# An antibody against a bacterial carrier domain

How does one binding site cover both grease and charge? The target, a bacterial carrier domain-containing protein, presents leucine, valine and methionine side chains beside a run of aspartates and glutamates. An antibody Fv has to fit this surface while compensating any polar group it takes out of water.

Target: MYQDKLRELLSKHGKLSVDAHGLETESDLYEAGLTSLTTVNLMLAIEDEFDVEFSDSMLSRKTFQSIGALCDALEELLD

Starting Fv: VH: EVQLVESGGGLVQPGGSLRLSCAASEFISDYGLMSWVRQAPGKGLEWVSVIFGEFFTAYADSVKGRFTISRDSSKNTLYLQMNSLRAEDTAVYYCARLMRRSLKDYWGQGTLVTVSS VL: DIQMTQPPSPLFASVGDRVTITCRASQSITIFHAWYQQKPGKAPKLLIYKTGEFDSGVPSRFSGSGSETEFTLTISSLQPDDFATYYCQQGYIYDGTFGQGTKVEIK

Predicted complex (target, then binder):
Amino acid sequence: MYQDKLRELLSKHGKLSVDAHGLETESDLYEAGLTSLTTVNLMLAIEDEFDVEFSDSMLSRKTFQSIGALCDALEELLD
Amino acid sequence: EVQLVESGGGLVQPGGSLRLSCAASEFISDYGLMSWVRQAPGKGLEWVSVIFGEFFTAYADSVKGRFTISRDSSKNTLYLQMNSLRAEDTAVYYCARLMRRSLKDYWGQGTLVTVSS
Amino acid sequence: DIQMTQPPSPLFASVGDRVTITCRASQSITIFHAWYQQKPGKAPKLLIYKTGEFDSGVPSRFSGSGSETEFTLTISSLQPDDFATYYCQQGYIYDGTFGQGTKVEIK
């Protein structure tokens, strides 16, 4: 559900070294090429796409570490 | 509703320092980006600095190395430490919460910094 | 860096005129574009975000359009309260750069 859209946003905003559509759900996004700068741009794109706002406590490396972590955050925000 | 109030502006000589504060009326932990924007007299708006959660800070080239943005979430306060001030730093300094998704920005009233002999 | 370019100020107009202000981005910002209004001695006020979305309380005579690199603010019938400076801003990346502003002055 969220994964397809998250992979699309990663492809557009993450500047990853690999194809985001081929990443495993638990793959480390920072090892895949996500940076502090592209994390900000990705966060803004996710907030726009899903009409949510990450809380300050969610703005951490853990939240953006994998597609799975982003899904978990979105489930909490969209609950 | 968030209200932002800047303080700490004033007259300072070139080479001097000032620390600006921005107090928020509500806890702002739910907003990812806080910024300083300045406006020199009779000029347009210039982005100065941004802080993004605990990830990073960024600065305009004109202030990099001289200004430091920080926040104290326990005090609900944003800071701008300005060192090695120059005449061209003279401006009204606004703090702002600029959230891209919400685009519901909140601006303070501004605090004037004058750098003059 | 994304540069935002507005036409030179001032733009002279009369009450009742249709006023159009353009803004160009140096690269695509998709739809993440905003317009601000600023009056002397006041902080900027958000009018339009995401190209054509209104902030609450903005009069219906204001509208925004555009995409990618070209954006337009339109005031369908200028009112006395609308004489101000208008800034465009990109919201695509973190630094949120502004255009230089376009001052709308009475003709």

Every structure and outcome here is a computer model's prediction, with nothing measured in a laboratory. HC and LC mark the antibody's heavy and light chains, numbered sequentially, and residues without either prefix belong to the target.

At the start, CDR-H2 lays phenylalanines across a patch that includes target Val40, Met43 and Leu59, while HC Arg101 and LC Lys50 pair with target Asp51 and Asp48. Each round modifies the parent, the best design so far.

## CDR-H2 and the CDR3 loops

Problem: What follows from leucine in place of HC Phe55 in CDR-H2, with phenylalanine in place of LC Tyr94 in CDR-L3?

Solution: The design ranks about the same, so the parent stays. Leucine keeps target Leu59, Ser60 and Arg61 but gives up Thr39 and Phe64. The LC ring rests on Leu37 with or without its hydroxyl.

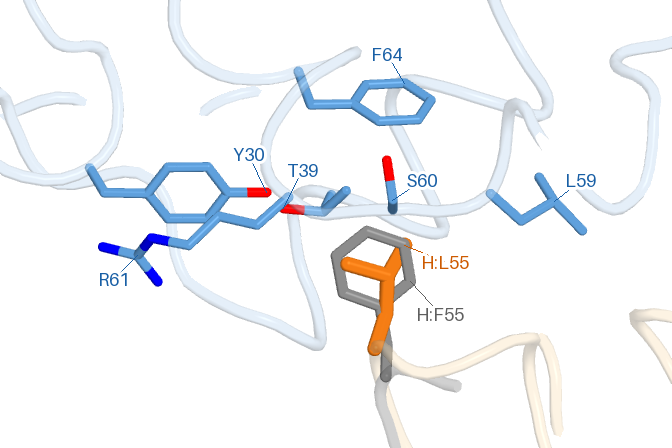
Leucine (orange) in place of HC Phe55 (gray), with target residues including Leu59, Ser60 and Arg61 in blue. Only one of the repeated predictions is pictured each time, with dashes for its possible hydrogen bonds; the text follows the consensus of the predictions, so the two can differ.

Problem: What about isoleucine in place of HC Phe55, with lysine in place of HC Arg101 in CDR-H3?

Solution: Again the ranking holds level, and neither change is kept. Isoleucine retains the ring's partners except Arg61. Lysine preserves the salt bridge to Asp51 but loses arginine's packing and its hydrogen bond to the Val52 backbone.

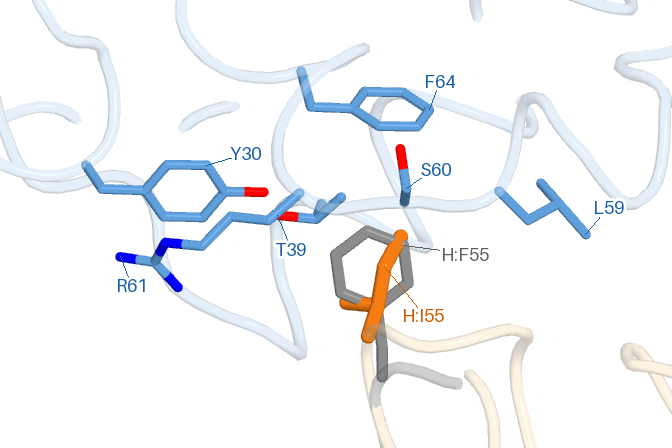
Isoleucine in place of HC Phe55, beside target Thr39, Leu59, Ser60 and Phe64.

Problem: And glutamate in place of HC Phe55, with phenylalanine in place of LC Tyr94?

Solution: This pair ranks better and becomes the parent. Glutamate lies against Ser60 and Arg61 and hydrogen-bonds to the Arg61 backbone, which a phenyl ring cannot do. The pose shifts: LC Phe94 moves from Leu37 to Val40 and Leu44, and HC Phe56 picks up Thr39 and Ser60. The same LC change brought no gain alongside leucine, so glutamate appears to matter, though it may need its partner.

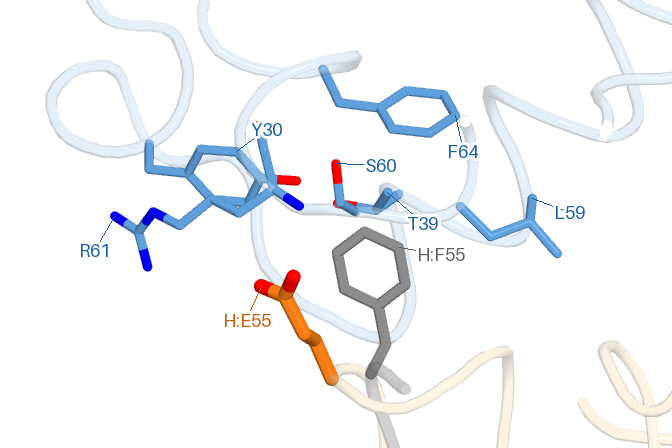
Glutamate in place of HC Phe55, beside target Ser60 and Arg61.

## Around target Leu59

Problem: What does alanine in place of HC Gly32 do in CDR-H1?

Solution: It brings a predicted gain and is carried forward. Glycine only grazes Leu59, and alanine has no lasting target contact. However, neighbouring HC Tyr31 now settles on Asp56 and Leu59, and HC Asp30 no longer sits near the like-charged Asp56. The methyl group probably acts indirectly, by shaping the loop.

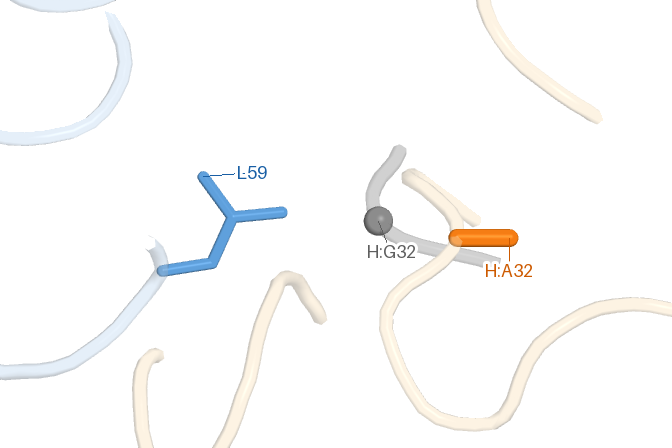
Alanine in place of HC Gly32, shown with target Leu59.

Problem: How does asparagine in place of HC Gly53 fare in CDR-H2?

Solution: The modelled interaction gets much weaker. Where glycine brushes Leu59, asparagine hydrogen-bonds to its backbone, but LC Thr30 loses its bond to His13 and LC Ile31 leaves Ala45. Making room for a side chain may strain the loop by more than the new bond repays.

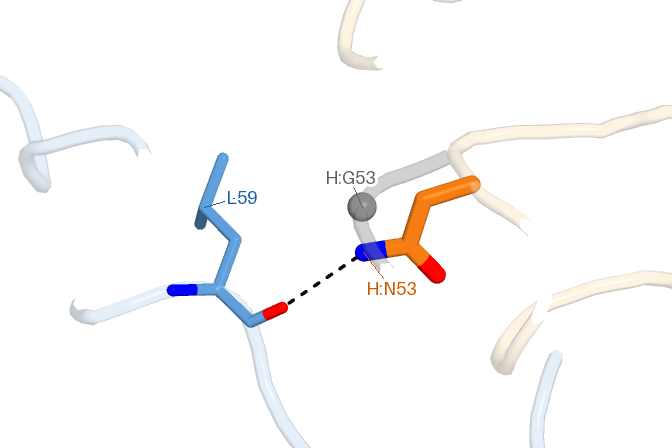
Asparagine in place of HC Gly53, beside target Leu59.

## CDR-H3 and CDR-L3

Problem: What comes of arginine in place of HC Leu103 in CDR-H3?

Solution: The ranking hardly moves, and the parent stands. Leucine just reaches Glu53, whereas arginine forms a salt bridge with Asp48. Meanwhile CDR-L1 loses contacts with Lys12, His13 and Ala45, which may cancel any benefit.

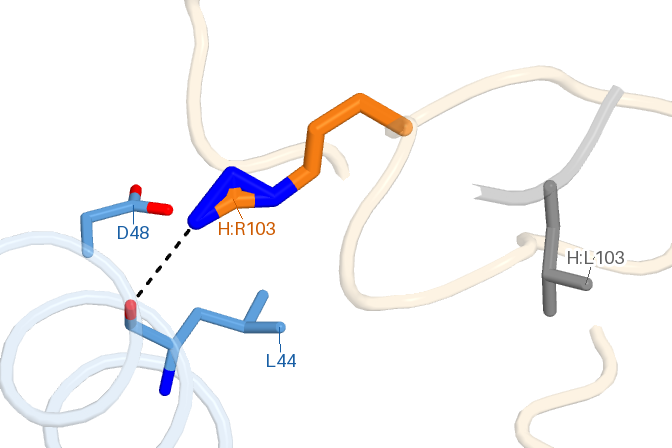
Arginine in place of HC Leu103, near target Leu44 and Asp48, with the old binder laid onto the new pose.

Problem: What happens with tyrosine in place of LC Ile93 in CDR-L3?

Solution: The variant is far less likely to bind, by the model. In the parent, this residue's backbone hydrogen-bonds to Asn41. With tyrosine the model cannot place the antibody reliably, so crowding by the larger ring is only a guess.

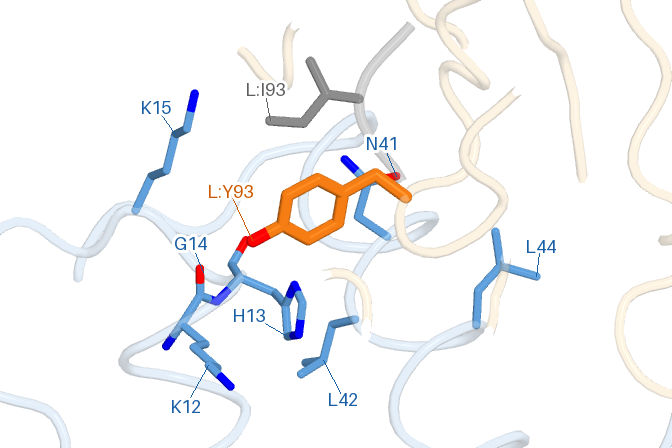
Tyrosine in place of LC Ile93, laid onto the parent's pose near target His13, Asn41 and Leu44.

## The CDR-H2 rings

Problem: What is the effect of arginine in place of HC Phe56?

Solution: It is a large predicted loss. The ring nestles among Ser36, Thr39, Ser60, Arg61 and Phe64, while the variant yields no trustworthy arrangement to inspect. A flexible cation plausibly replaces that flat surface poorly, especially beside target Arg61.

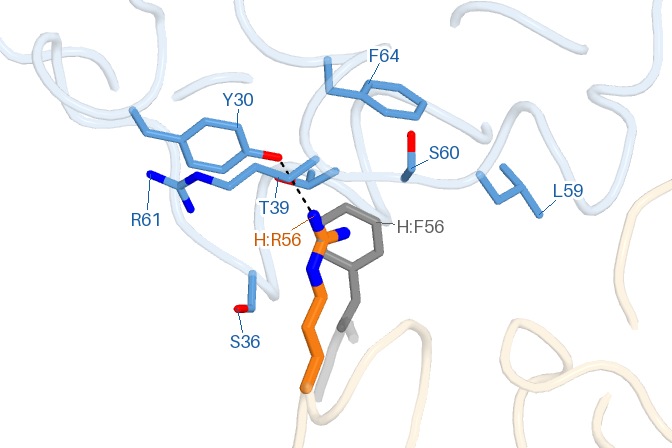
Arginine in place of HC Phe56, shown with target Ser36, Thr39, Arg61 and Phe64.

Problem: How does the model take tyrosine in place of HC Phe52?

Solution: It ranks far worse. Both rings contact Val40, Met43 and Leu59, so the likely cost is a hydroxyl stranded among nonpolar groups. Elsewhere, LC Asp95 gains a hydrogen bond to Asn41, while CDR-L1 contacts fall away.

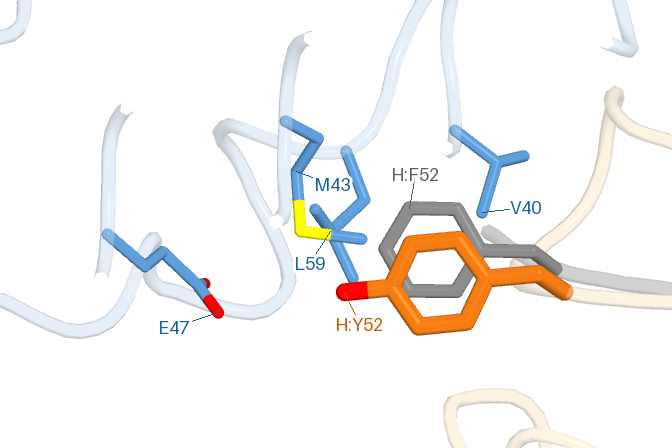
Tyrosine in place of HC Phe52, beside target Val40, Met43, Glu47 and Leu59.

## CDR-L1 and the nonpolar patch

Problem: What does valine in place of LC Ile31 do in CDR-L1?

Solution: The result is a near tie, and isoleucine stays. The shorter side chain gives up His13, Leu44 and Ala45 and merely skims Asp48, while LC Thr30 lets go of Lys12 and His13. These contacts seem to count for little, so their loss probably does not explain the earlier large drops.

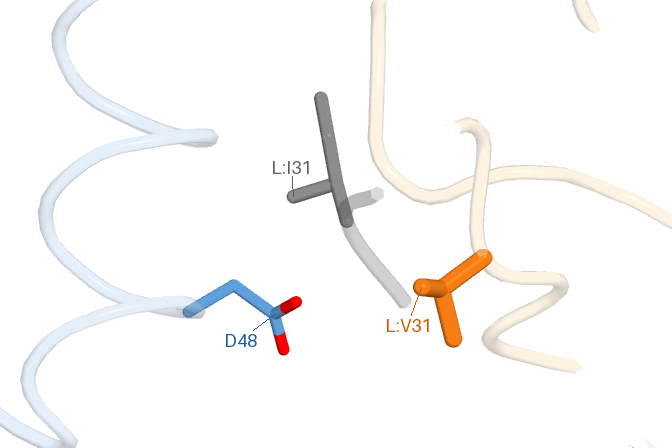
Valine in place of LC Ile31, near target Asp48, with the old binder laid onto the new pose.

Problem: What about leucine in place of HC Phe52 in CDR-H2?

Solution: Leucine is superior by the score and joins the parent. It touches the same Val40, Met43 and Leu59, but now HC Leu33 reaches Val40 and Leu44, and framework HC Trp47 reaches Leu37. Some CDR-L1 and CDR-H3 contacts go. A smaller, still nonpolar side chain may let its neighbours close in, a reading that also fits the tyrosine result.

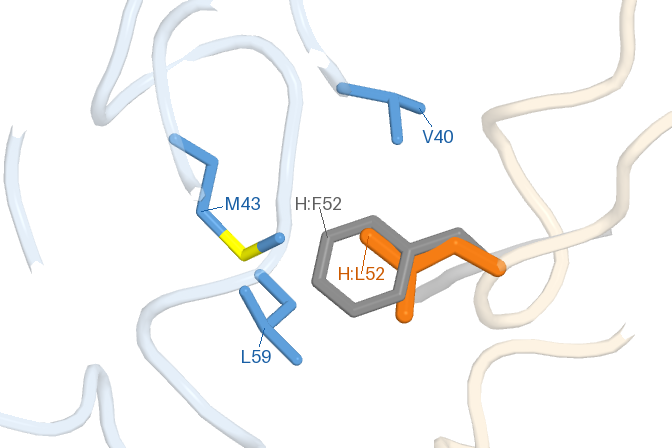
Leucine in place of HC Phe52, beside target Val40, Met43 and Leu59.

## The charged flanks

Problem: What follows from glutamate in place of LC Thr30 in CDR-L1?

Solution: The modelled interaction gets weaker. Threonine has no stable target contact in this parent, and glutamate adds a salt bridge to Lys12. CDR-L3 gains contacts too, while HC Arg101 slips off Glu53. The contacts do not readily explain the loss.

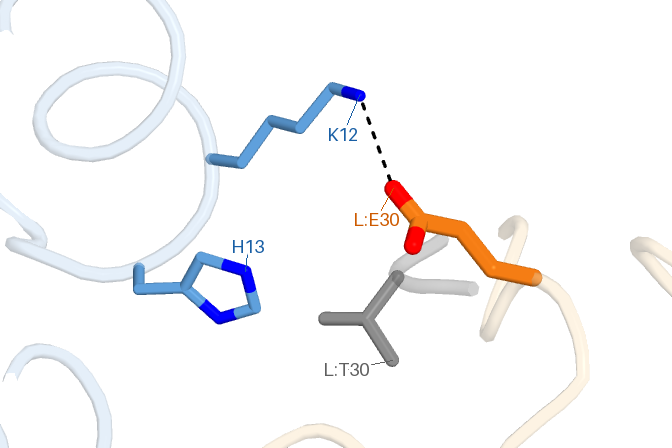
Glutamate in place of LC Thr30, beside target Lys12 and His13.

Problem: How does arginine in place of HC Leu103 fare on the current parent?

Solution: It again ranks level and is not kept. Leucine makes no consistent contact, and arginine pairs with Asp48, this time with nothing lost elsewhere. Perhaps the bridge only repays the cost of drawing both charges from water.

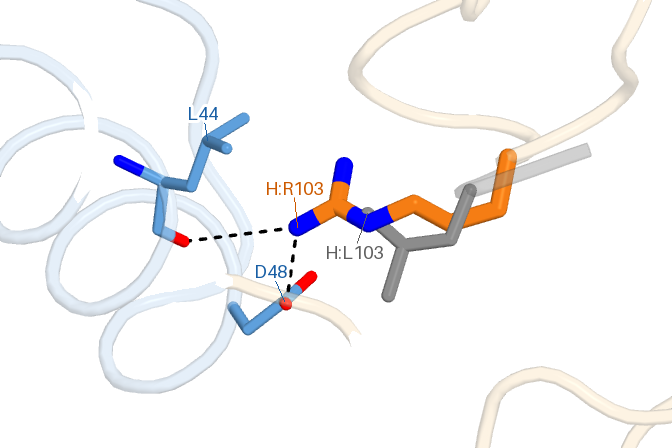
Arginine in place of HC Leu103, beside target Leu44 and Asp48.

Problem: What if arginine in place of HC Leu103 comes with valine in place of LC Ile93?

Solution: There is no clear predicted gain or loss, so the parent remains. Neither original residue holds a regular target contact. Valine now leans on Asn41, while arginine only brushes Leu44 and Asp48, without its salt bridge.

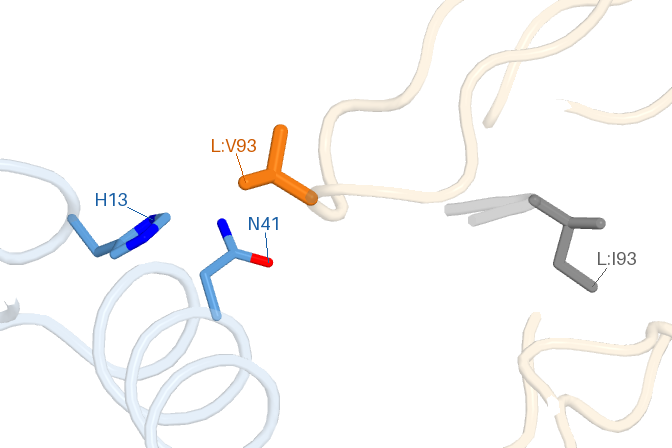
Valine in place of LC Ile93, near target His13 and Asn41, with the old binder laid onto the new pose.

## The base of CDR-H2

Problem: What happens with arginine in place of HC Val50?

Solution: The variant is far inferior by the score. Valine lightly touches Leu37, whereas arginine presses on Val40, and HC Leu33 loses Leu44. A new backbone hydrogen bond from HC Thr57 to Ser36 apparently cannot offset a bulky charge in the nonpolar patch.

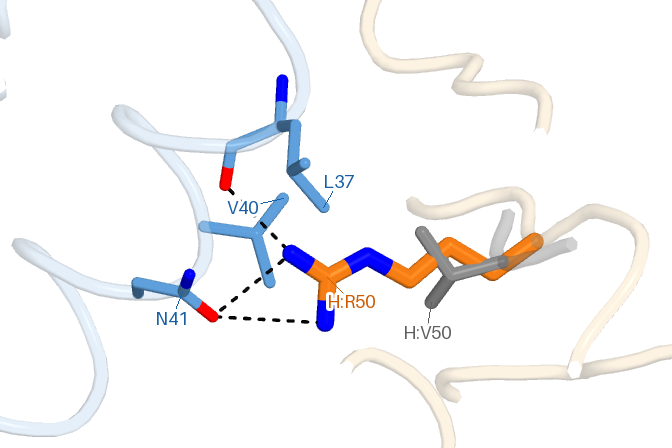
Arginine in place of HC Val50, beside target Leu37, Val40 and Asn41.

## The whole interface

The best design carries HC Ala32, HC Leu52, HC Glu55 and LC Phe94. It ranks far better than the start, and its interface is predicted with confidence.

Final Fv: VH: EVQLVESGGGLVQPGGSLRLSCAASEFISDYALMSWVRQAPGKGLEWVSVILGEEFTAYADSVKGRFTISRDSSKNTLYLQMNSLRAEDTAVYYCARLMRRSLKDYWGQGTLVTVSS VL: DIQMTQPPSPLFASVGDRVTITCRASQSITIFHAWYQQKPGKAPKLLIYKTGEFDSGVPSRFSGSGSETEFTLTISSLQPDDFATYYCQQGYIFDGTFGQGTKVEIK

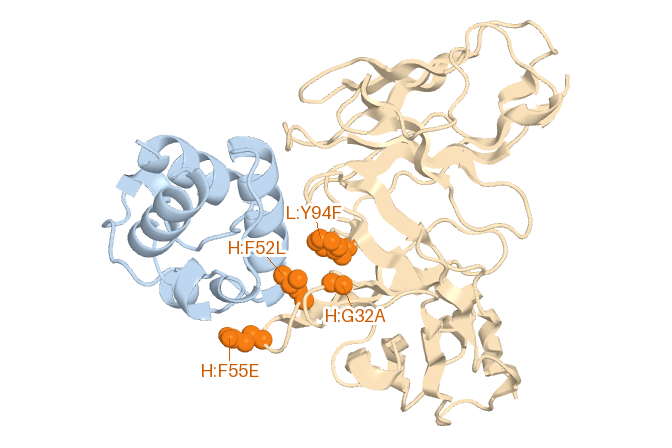
The final complex, with the target pale blue, the binder pale orange and the side chains that differ from the start as orange spheres.

What, then, does this target want? The predictions favor nonpolar cover for Leu37, Val40, Met43, Leu44 and Leu59, supplied largely by HC Leu33, HC Trp47 and HC Leu52. They favor keeping the ring of HC Phe56, a hydrogen-bond acceptor at HC position 55 (tested alongside LC Phe94), and alanine at HC position 32. Along the acidic stretch, the favored design sets HC Arg100 against Glu47 and Glu53, HC Arg101 against Asp51, and LC Lys50 against Asp48.

The predictions disfavor arginine at HC positions 50 and 56, tyrosine at HC position 52 or LC position 93, and asparagine in place of HC Gly53. The extra salt bridges tried on the flanks bring no predicted gain.